Engineer: Our target is a carboxymuconolactone decarboxylase family protein from Enterobacterales. Its site is mostly helical, and a 90-residue minibinder covers it with a helix and several strands.

Target: MGYRLNYGRTSPDGVLAFCEVDAYLNQSDLEETLIDLVYLRVSQLNGCAYCTDLHIRMLTKDGLNAGKLAMVQVWAFTEGLFSPKEKAALAWAEHITLIHNATLRHEQAPNLSEFFTDKELCDLTLAIGLMNAYNRLAVSFRNAPHAATECQNCL

Starting binder: SLGVMMILLEDGTVRIILKVGDEVRTINLRPPEDEFELEVAGKTVRVRLKDGVVTGRLEDDSFEVPITNQADAHLAVILLKRFIFRERKK

Predicted starting complex, target first:
């Protein structure tokens, strides 16, 4: 329960290596908002409060419509809120994050070639892998979300 | 290649660890007020800590993030990276 570890201070070189991958992705051909949507969805799937809060704050600062932001968790059941390319990326994020379930269900991987070049698909998959790694660090070492440190009357 | 991370220390110092290629530099912005100029990709980004608030400035544009915890520092470094890569329009 109370096991807390500042992994950025404890293993700075390792965390910095992840930051280099993040910087690579920031310079990729993938749209920044698309990556942020995928990061949010992966964080929701992994139950990472720290990362979910961070990416909601990022998307809010980017001016994403509040209704669209609220519907990321149920993107597959919406119409008119997410483009076909966004839906493809979100489906891919779920497929990769929940790969163990895809094997058990005999599900085929989504075909994203309509929306992504091979390089873009590889970079998107790197982004999903990176966010899964960040989620595991934050959940395992119990990083507190911003909201939990600022709310004075939530309980 | 470029790597950057921002760590909030217990005394309120904001530590920025910057890797450019194989070189790693550590910048400590100490309370109550400190600043640093970062020259990357032909740009000068000014980063300032004052009374618990990190401000980044590039030309006429700026961001401002109150830093009360590590999540705030994480947000600030993401915004700083956007200034570094701003001309890419991606």
């Amino acid at each position: 329960m109370g096991y807390r570890l500042n992994y950025g201070r404890t293993s700075p070189d390792g965390v910095l290596a992840f930051c280099e991958v993040d910087a690579y992705l920031n310079q990729s051909d993938l749209e920044e908002t698309l990556i942020d949507l995928v990061y949010l969805r992966v964080s929701q799937l992994n139950g990472c409060a720290y990362c979910t809060d961070l990416h909601i704050r990022m998307l809010t600062k980017d001016g994403l419509n509040a209704g669209k932001l609220a519907m990321v968790q149920v993107w597959a059941f919406t119409e008119g809120l997410f483009s076909p390319k966004e839906k493809a990326a979100l489906a891919w994020a779920e497929h990769i994050t929940l790969i163990h379930n895809a094997t058990l269900r005999h599900e085929q991987a989504p075909n994203l070639s309509e929306f992504f070049t091979d390089k873009e698909l590889c970079d998107l998959t790197l982004a999903i892998g990176l966010m899964n790694a960040y989620n595991r660090l934050a959940v395992s070492f119990r990083n507190a979300p911003h909201a939990a440190t600022e709310c004075q009357n939530c309980l | 290649s470029l790597g950057v991370m921002m760590i909030l220390l217990e005394d309120g110092t904001v530590r920025i660890i910057l890797k450019v290629g194989d070189e790693v530099r550590t910048i400590n912005l100490r309370p109550p007020e400190d600043e640093f100029e970062l020259e990357v990709a032909g740009k000068t980004v000014r980063v300032r800590l004052k009374d618990g608030v990190v401000t980044g400035r590039l030309e006429d544009d700026s961001f401002e993030v109150p830093i009360t915890n590590q999540a705030d520092a994480h947000l600030a470094v993401i915004l700083l990276k956007r200034f570094i890569f701003r001309e890419r329009k991606k």

Analyst: The binder's strands lie against the target's G8 to E20 stretch. Its helix meets the target's nonpolar Y50, L54 and M58 and acidic D22, E32 and D36. Every structure, gain, loss and tie here is computed, not measured.

Engineer: Binder helix residue R82 forms salt bridges with target E32, D36 and D62 and rests against M58. Does R82H improve the binder?

Analyst: It appears not; predicted binding worsens sharply. No reliable pose emerges. Histidine, shorter and mostly neutral, probably cannot satisfy that acidic cluster.

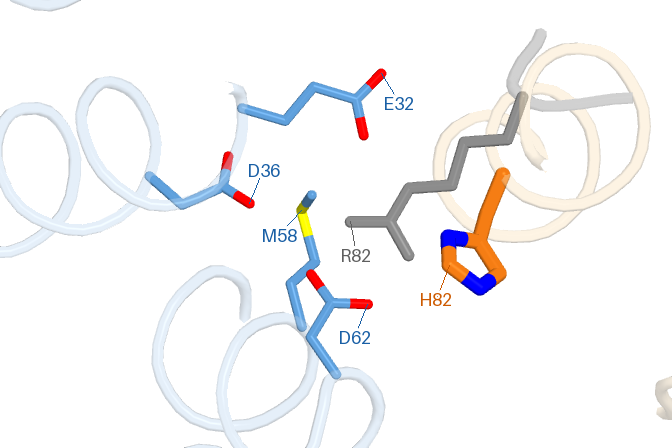
R82H near target E32, D36, M58 and D62, with the old side chain gray, the new one orange and target residues blue. The close-ups each come from a single predicted structure, whose polar contacts are dashed; a bond that most other predictions lack is treated as absent in the text.

Engineer: Next door, binder K81 pairs with target D22. Summarise what K81Q does to binding.

Analyst: Enhanced binding is predicted, so this becomes the baseline, the design the next step builds on. Q81 hydrogen-bonds to the backbone of target A23, and binder R86 replaces R82 in the salt bridge to E32. A neutral amide may fit this spot better.

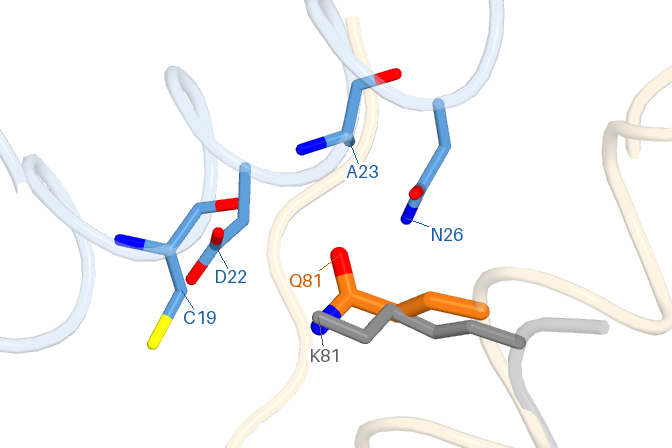
K81Q with target C19, D22, A23 and N26.

Engineer: Binder helix residue D72 bridges to target R57 and hydrogen-bonds to H146, close to acidic E150. What happens if I introduce D72E?

Analyst: Predicted binding decreases. E72 loses both bonds but stays near E150, suggesting that the extra carbon misplaces the charge.

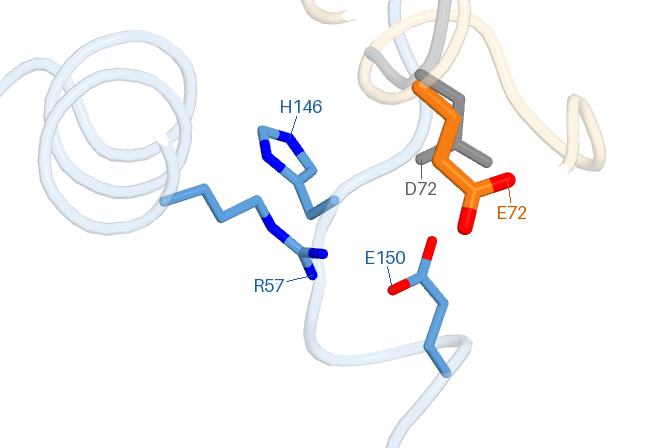
D72E with target R57, H146 and E150.

Engineer: In the binder's strands, V4 grazes target L16 and C19, while K19 lies against L16 and pairs with E20. Should V4L with K19F bind worse than the baseline?

Analyst: Yes, far worse, by prediction. The binder has no dependable placement. Losing the salt bridge is a plausible cause, but this step cannot separate the two mutations.

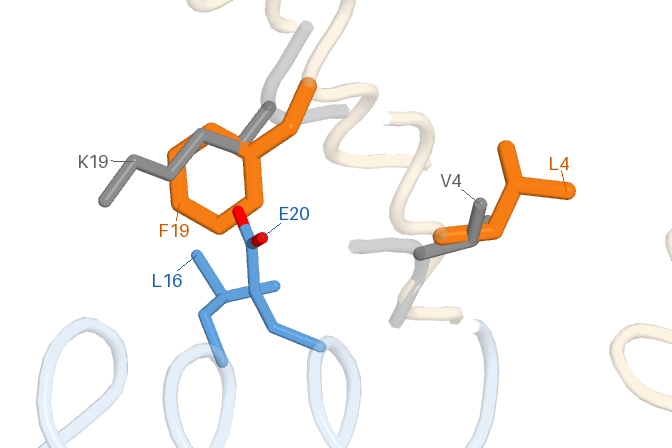
K19F and V4L with target L16 and E20.

Engineer: Does K19E alone, at that same contact with target L16 and E20, bring stronger binding?

Analyst: No, modelled binding weakens greatly. No convincing complex forms, probably because attraction to E20 becomes repulsion. Both variants at this position remove the positive charge.

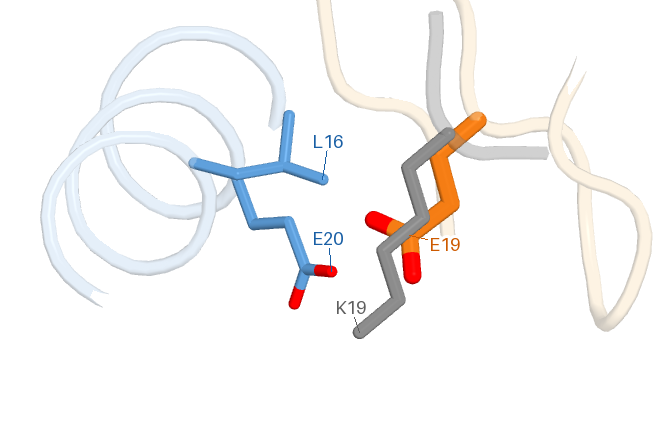
K19E with target L16 and E20.

Engineer: Binder loop residue N69 hydrogen-bonds to target T149 and E150. Is the binder improved by N69D?

Analyst: It appears so in the predictions, and N69D joins the baseline. D69 keeps T149, gives up E150, and both touches and hydrogen-bonds to target H146. The carboxylate may be a better partner for that histidine.

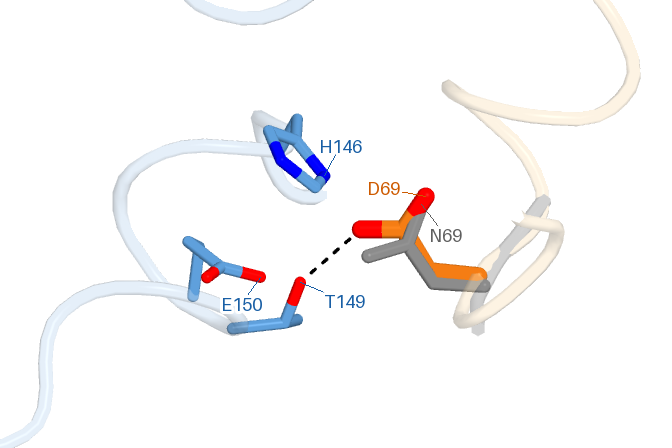
N69D with target H146, T149 and E150.

Engineer: Binder strand residue M5 nestles among target G8, P12, V15, L16 and C19, and helix residue L79 meets target M58 and K61. Summarise the effect of M5F with L79Q.

Analyst: Greatly reduced binding is predicted, with no trustworthy pose. A rigid ring may crowd the first patch, or an amide may suit the second poorly; either could be responsible.

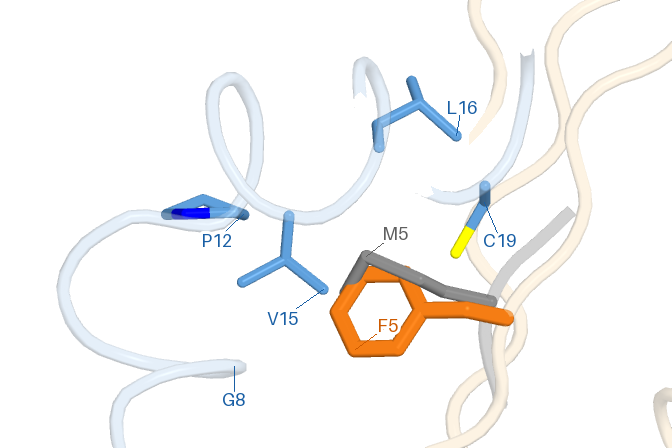
M5F with target G8, P12, V15, L16 and C19.

Engineer: Binder strand residue G3 skims target L16, C19 and E20, while R82 now touches target E32 and pairs with D36. What happens with G3K plus R82Y?

Analyst: Computed binding drops steeply, and the pose is unresolved. Tyrosine cannot keep the salt bridge, echoing R82H, though the added bulk at position 3 could also hurt.

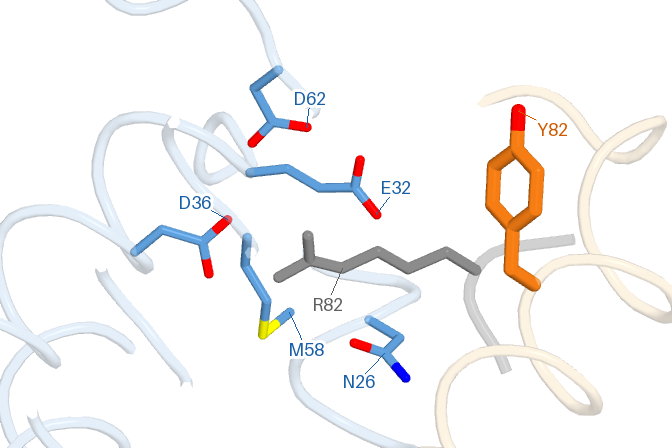
R82Y with target N26, E32, D36, M58 and D62.

Engineer: Near the binder helix's end, R88 only brushes target Q27. Should R88L bind worse than the baseline?

Analyst: Yes, it is expected to bind far worse. Leucine also just brushes Q27. Binder I78 loses target L54 and binder K89 loses N26, but other contacts form, so the cause is unclear.

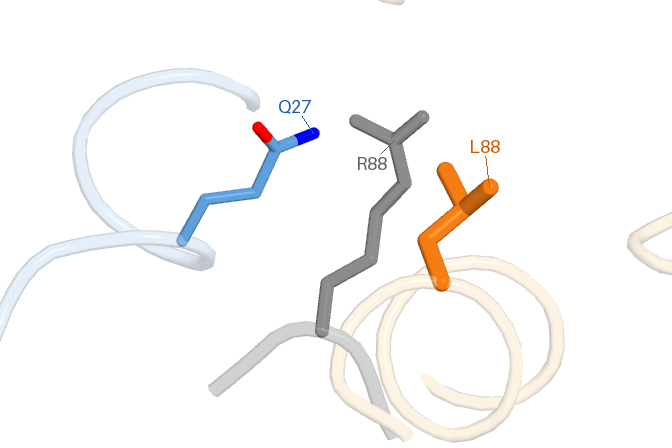
R88L with target Q27.

Engineer: Binder strand residue I7 leans on target R9, and loop residue D69 bonds to target H146 and T149. Does I7R with D69G strengthen binding?

Analyst: No, predicted binding is much weaker, without a credible pose. Arginine may repel R9, and glycine removes a bonding side chain; their shares are unknown.

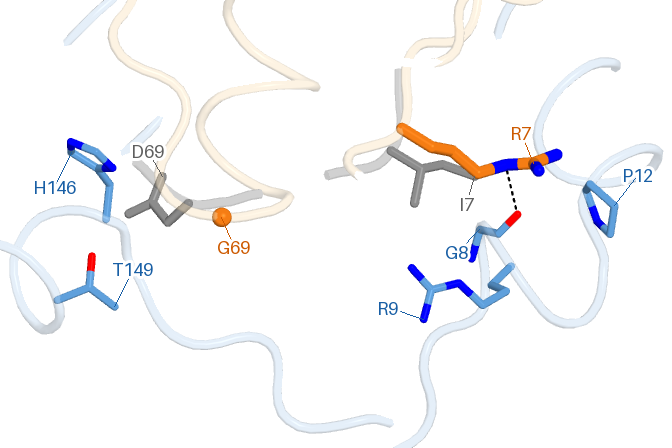
I7R and D69G with target G8, R9, P12, H146 and T149.

Engineer: R15, on the binder's second strand, sits near the like charge of target R9. Is R15W an improvement?

Analyst: It appears not; modelled binding worsens. Tryptophan lies against R9 and removes the repulsion, while binder K89 loses a backbone hydrogen bond to target L30. The local contacts don't explain the decline.

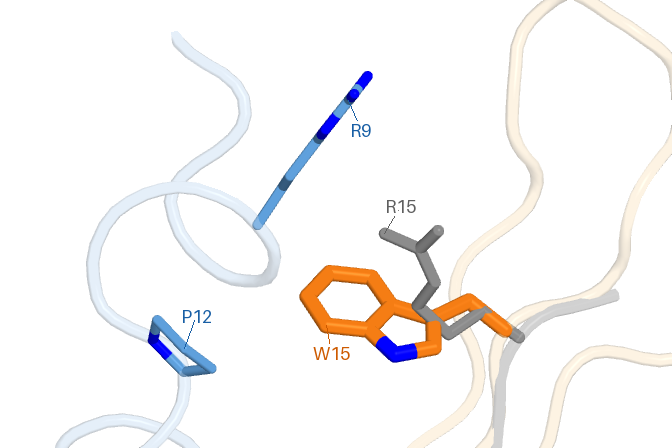
R15W with target R9 and P12.

Engineer: L9, on the binder's first strand, hardly reaches target R9. Summarise the consequence of L9M.

Analyst: Essentially unaltered binding is predicted, so the baseline keeps L9. Methionine makes the same marginal contact, which probably explains the tie.

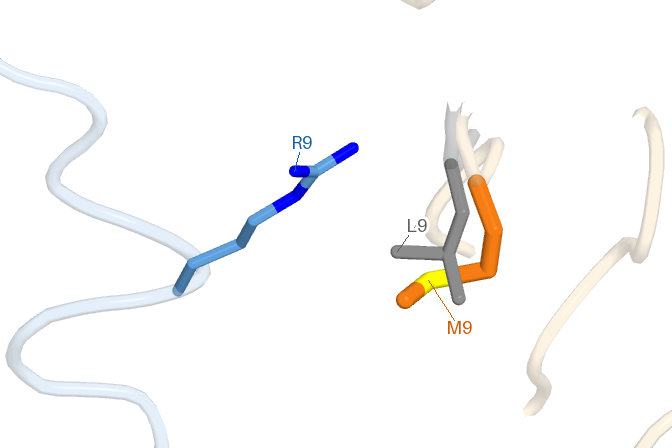
L9M with target R9.

Engineer: Binder helix residue L75 sits against target L54, M58 and K61. If I introduce L75S, what happens?

Analyst: Predicted binding falls sharply. Serine retains only L54, and the pose shifts. It is probably too small and polar to cover this patch.

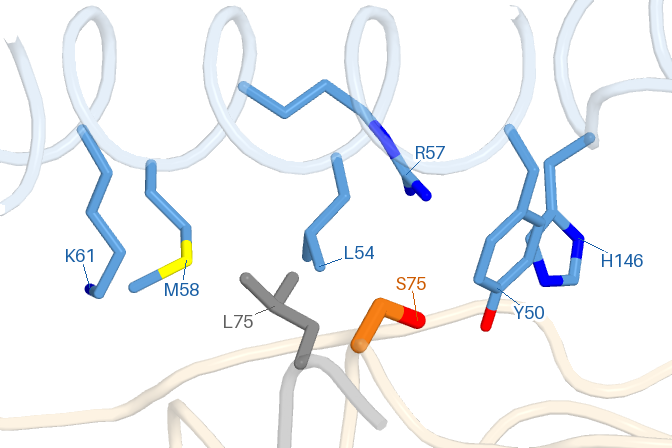
L75S with target Y50, L54, R57, M58, K61 and H146.

Engineer: On the binder helix, F83 has no consistent target contact, and F85 rests on target A23 and Q27. Should F83M with F85A bind worse than the baseline?

Analyst: No, it is predicted to bind far better, and both mutations carry forward. M83 still lacks a steady contact. Binder A85 and R82 now touch target N26, and binder E10 pairs with target R9. Less bulk may let the helix settle, but neither mutation can be credited alone.

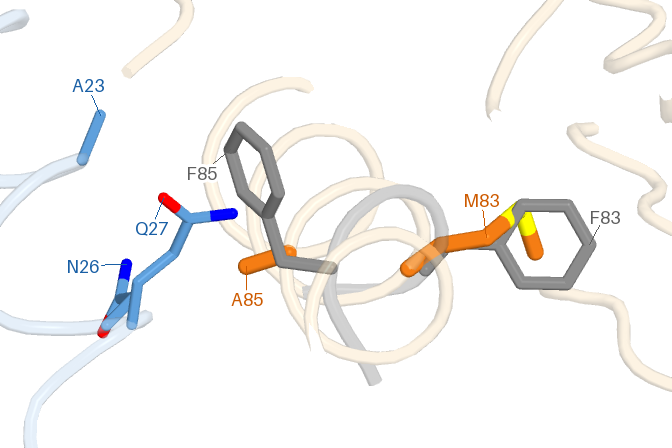
F85A and F83M with target A23, N26 and Q27.

Engineer: I17, on the binder's second strand, lightly touches target L16. Does I17K give stronger binding?

Analyst: No, computed binding weakens greatly. Lysine reaches target P12 and, among other shifts, binder M5 loses G8 and binder E10 loses R9. A charge may be unwelcome beside this nonpolar surface.

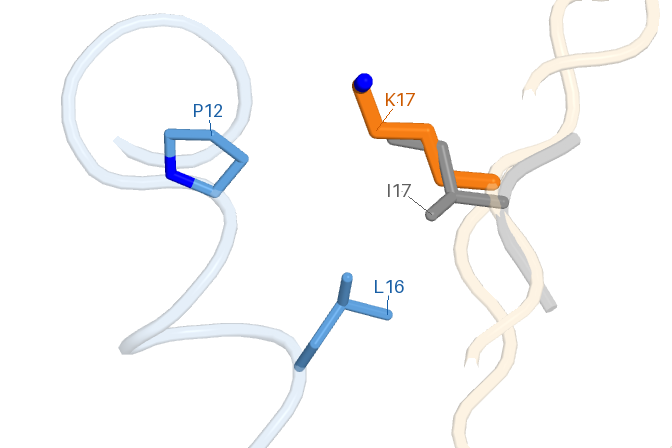
I17K with target P12 and L16.

Engineer: Binder L79 still covers target M58 and K61. Does L79G improve things?

Analyst: It appears not; predicted binding is far worse. Glycine holds no steady contact. The lost packing probably matters, and glycine may also loosen the helix.

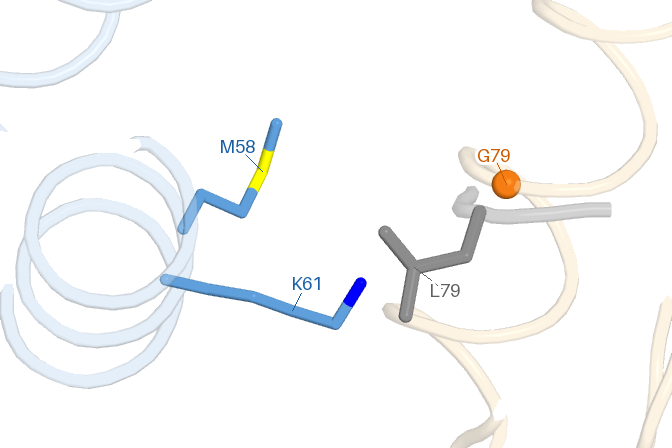
L79G with target M58 and K61.

Engineer: On the binder helix, I78 contacts target L54 and M58, while R88 grazes target Q27. Summarise the effect of I78N with R88L.

Analyst: Enhanced binding is predicted, and both enter the baseline. N78 keeps only M58, L88 now sits against Q27, and binder L2 and Q81 gain packing with target A23 and N26, respectively. R88L alone hurts on an earlier baseline, so its effect may depend on N78 or on the changes at 83 and 85.

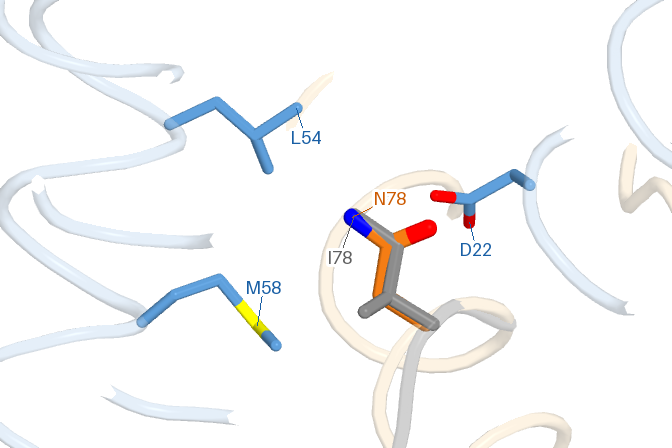
I78N with target D22, L54 and M58.

Engineer: Binder strand residue L2 now touches target A23. What happens with L2M?

Analyst: Modelled binding stays about level, so L2 remains. Methionine scarcely reaches A23, suggesting that this contact contributes little.

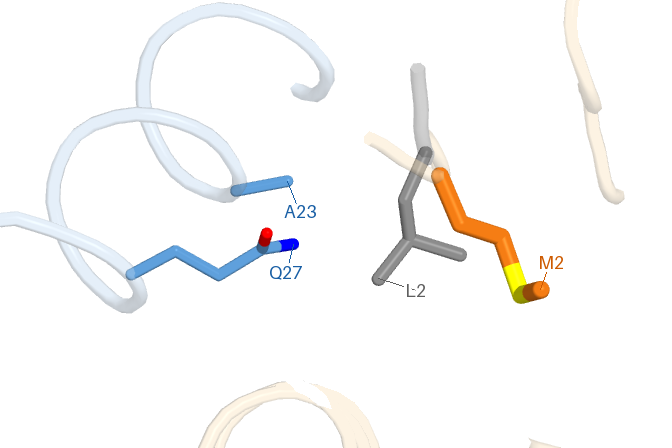
L2M with target A23 and Q27.

Engineer: Which design ranks highest overall?

Analyst: The one carrying K81Q, N69D, F83M, F85A, I78N and R88L. It is predicted to bind far better than the start, with a confidently modelled interface.

Its sequence: SLGVMMILLEDGTVRIILKVGDEVRTINLRPPEDEFELEVAGKTVRVRLKDGVVTGRLEDDSFEVPITDQADAHLAVNLLQRMIARELKK

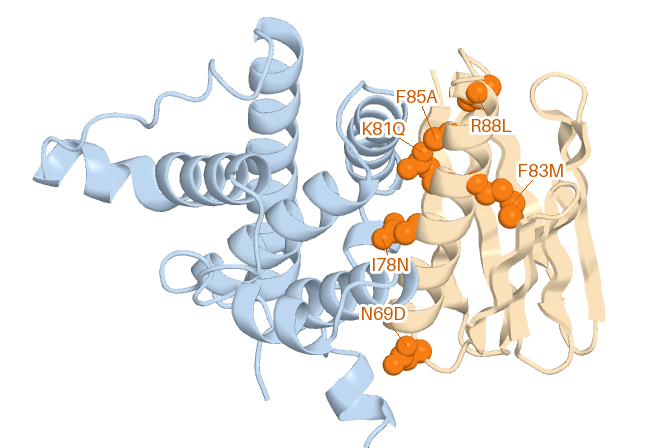
The final complex, with the target pale blue, the binder pale orange and side chains that differ from the start as orange spheres.

Engineer: What does this target want from a binder?

Analyst: The predictions favor nonpolar packing flanked by matched charges. Binder leucines at 75 and 79 cover the patch around target M58, with A71 and H74 against target Y50. Binder M5 and I7 cover the target's G8 to L16 stretch, though neither is varied alone.

For charges, they favor binder arginine at 82 facing target D36, lysine at 19 facing E20, and short aspartates at 69 and 72 near H146. Along target A23 to Q27, they prefer neutral glutamine at binder position 81. Small A85 is supported only together with M83, and L88 only together with N78.

They disfavor removing the charges at binder positions 19 and 82, lengthening D72, shrinking L75 or L79, and placing lysine at 17 or tryptophan at 15. A light contact is no promise of tolerance: position 9 accepts a similar side chain, while single changes at 17 and 88 are predicted to be very costly.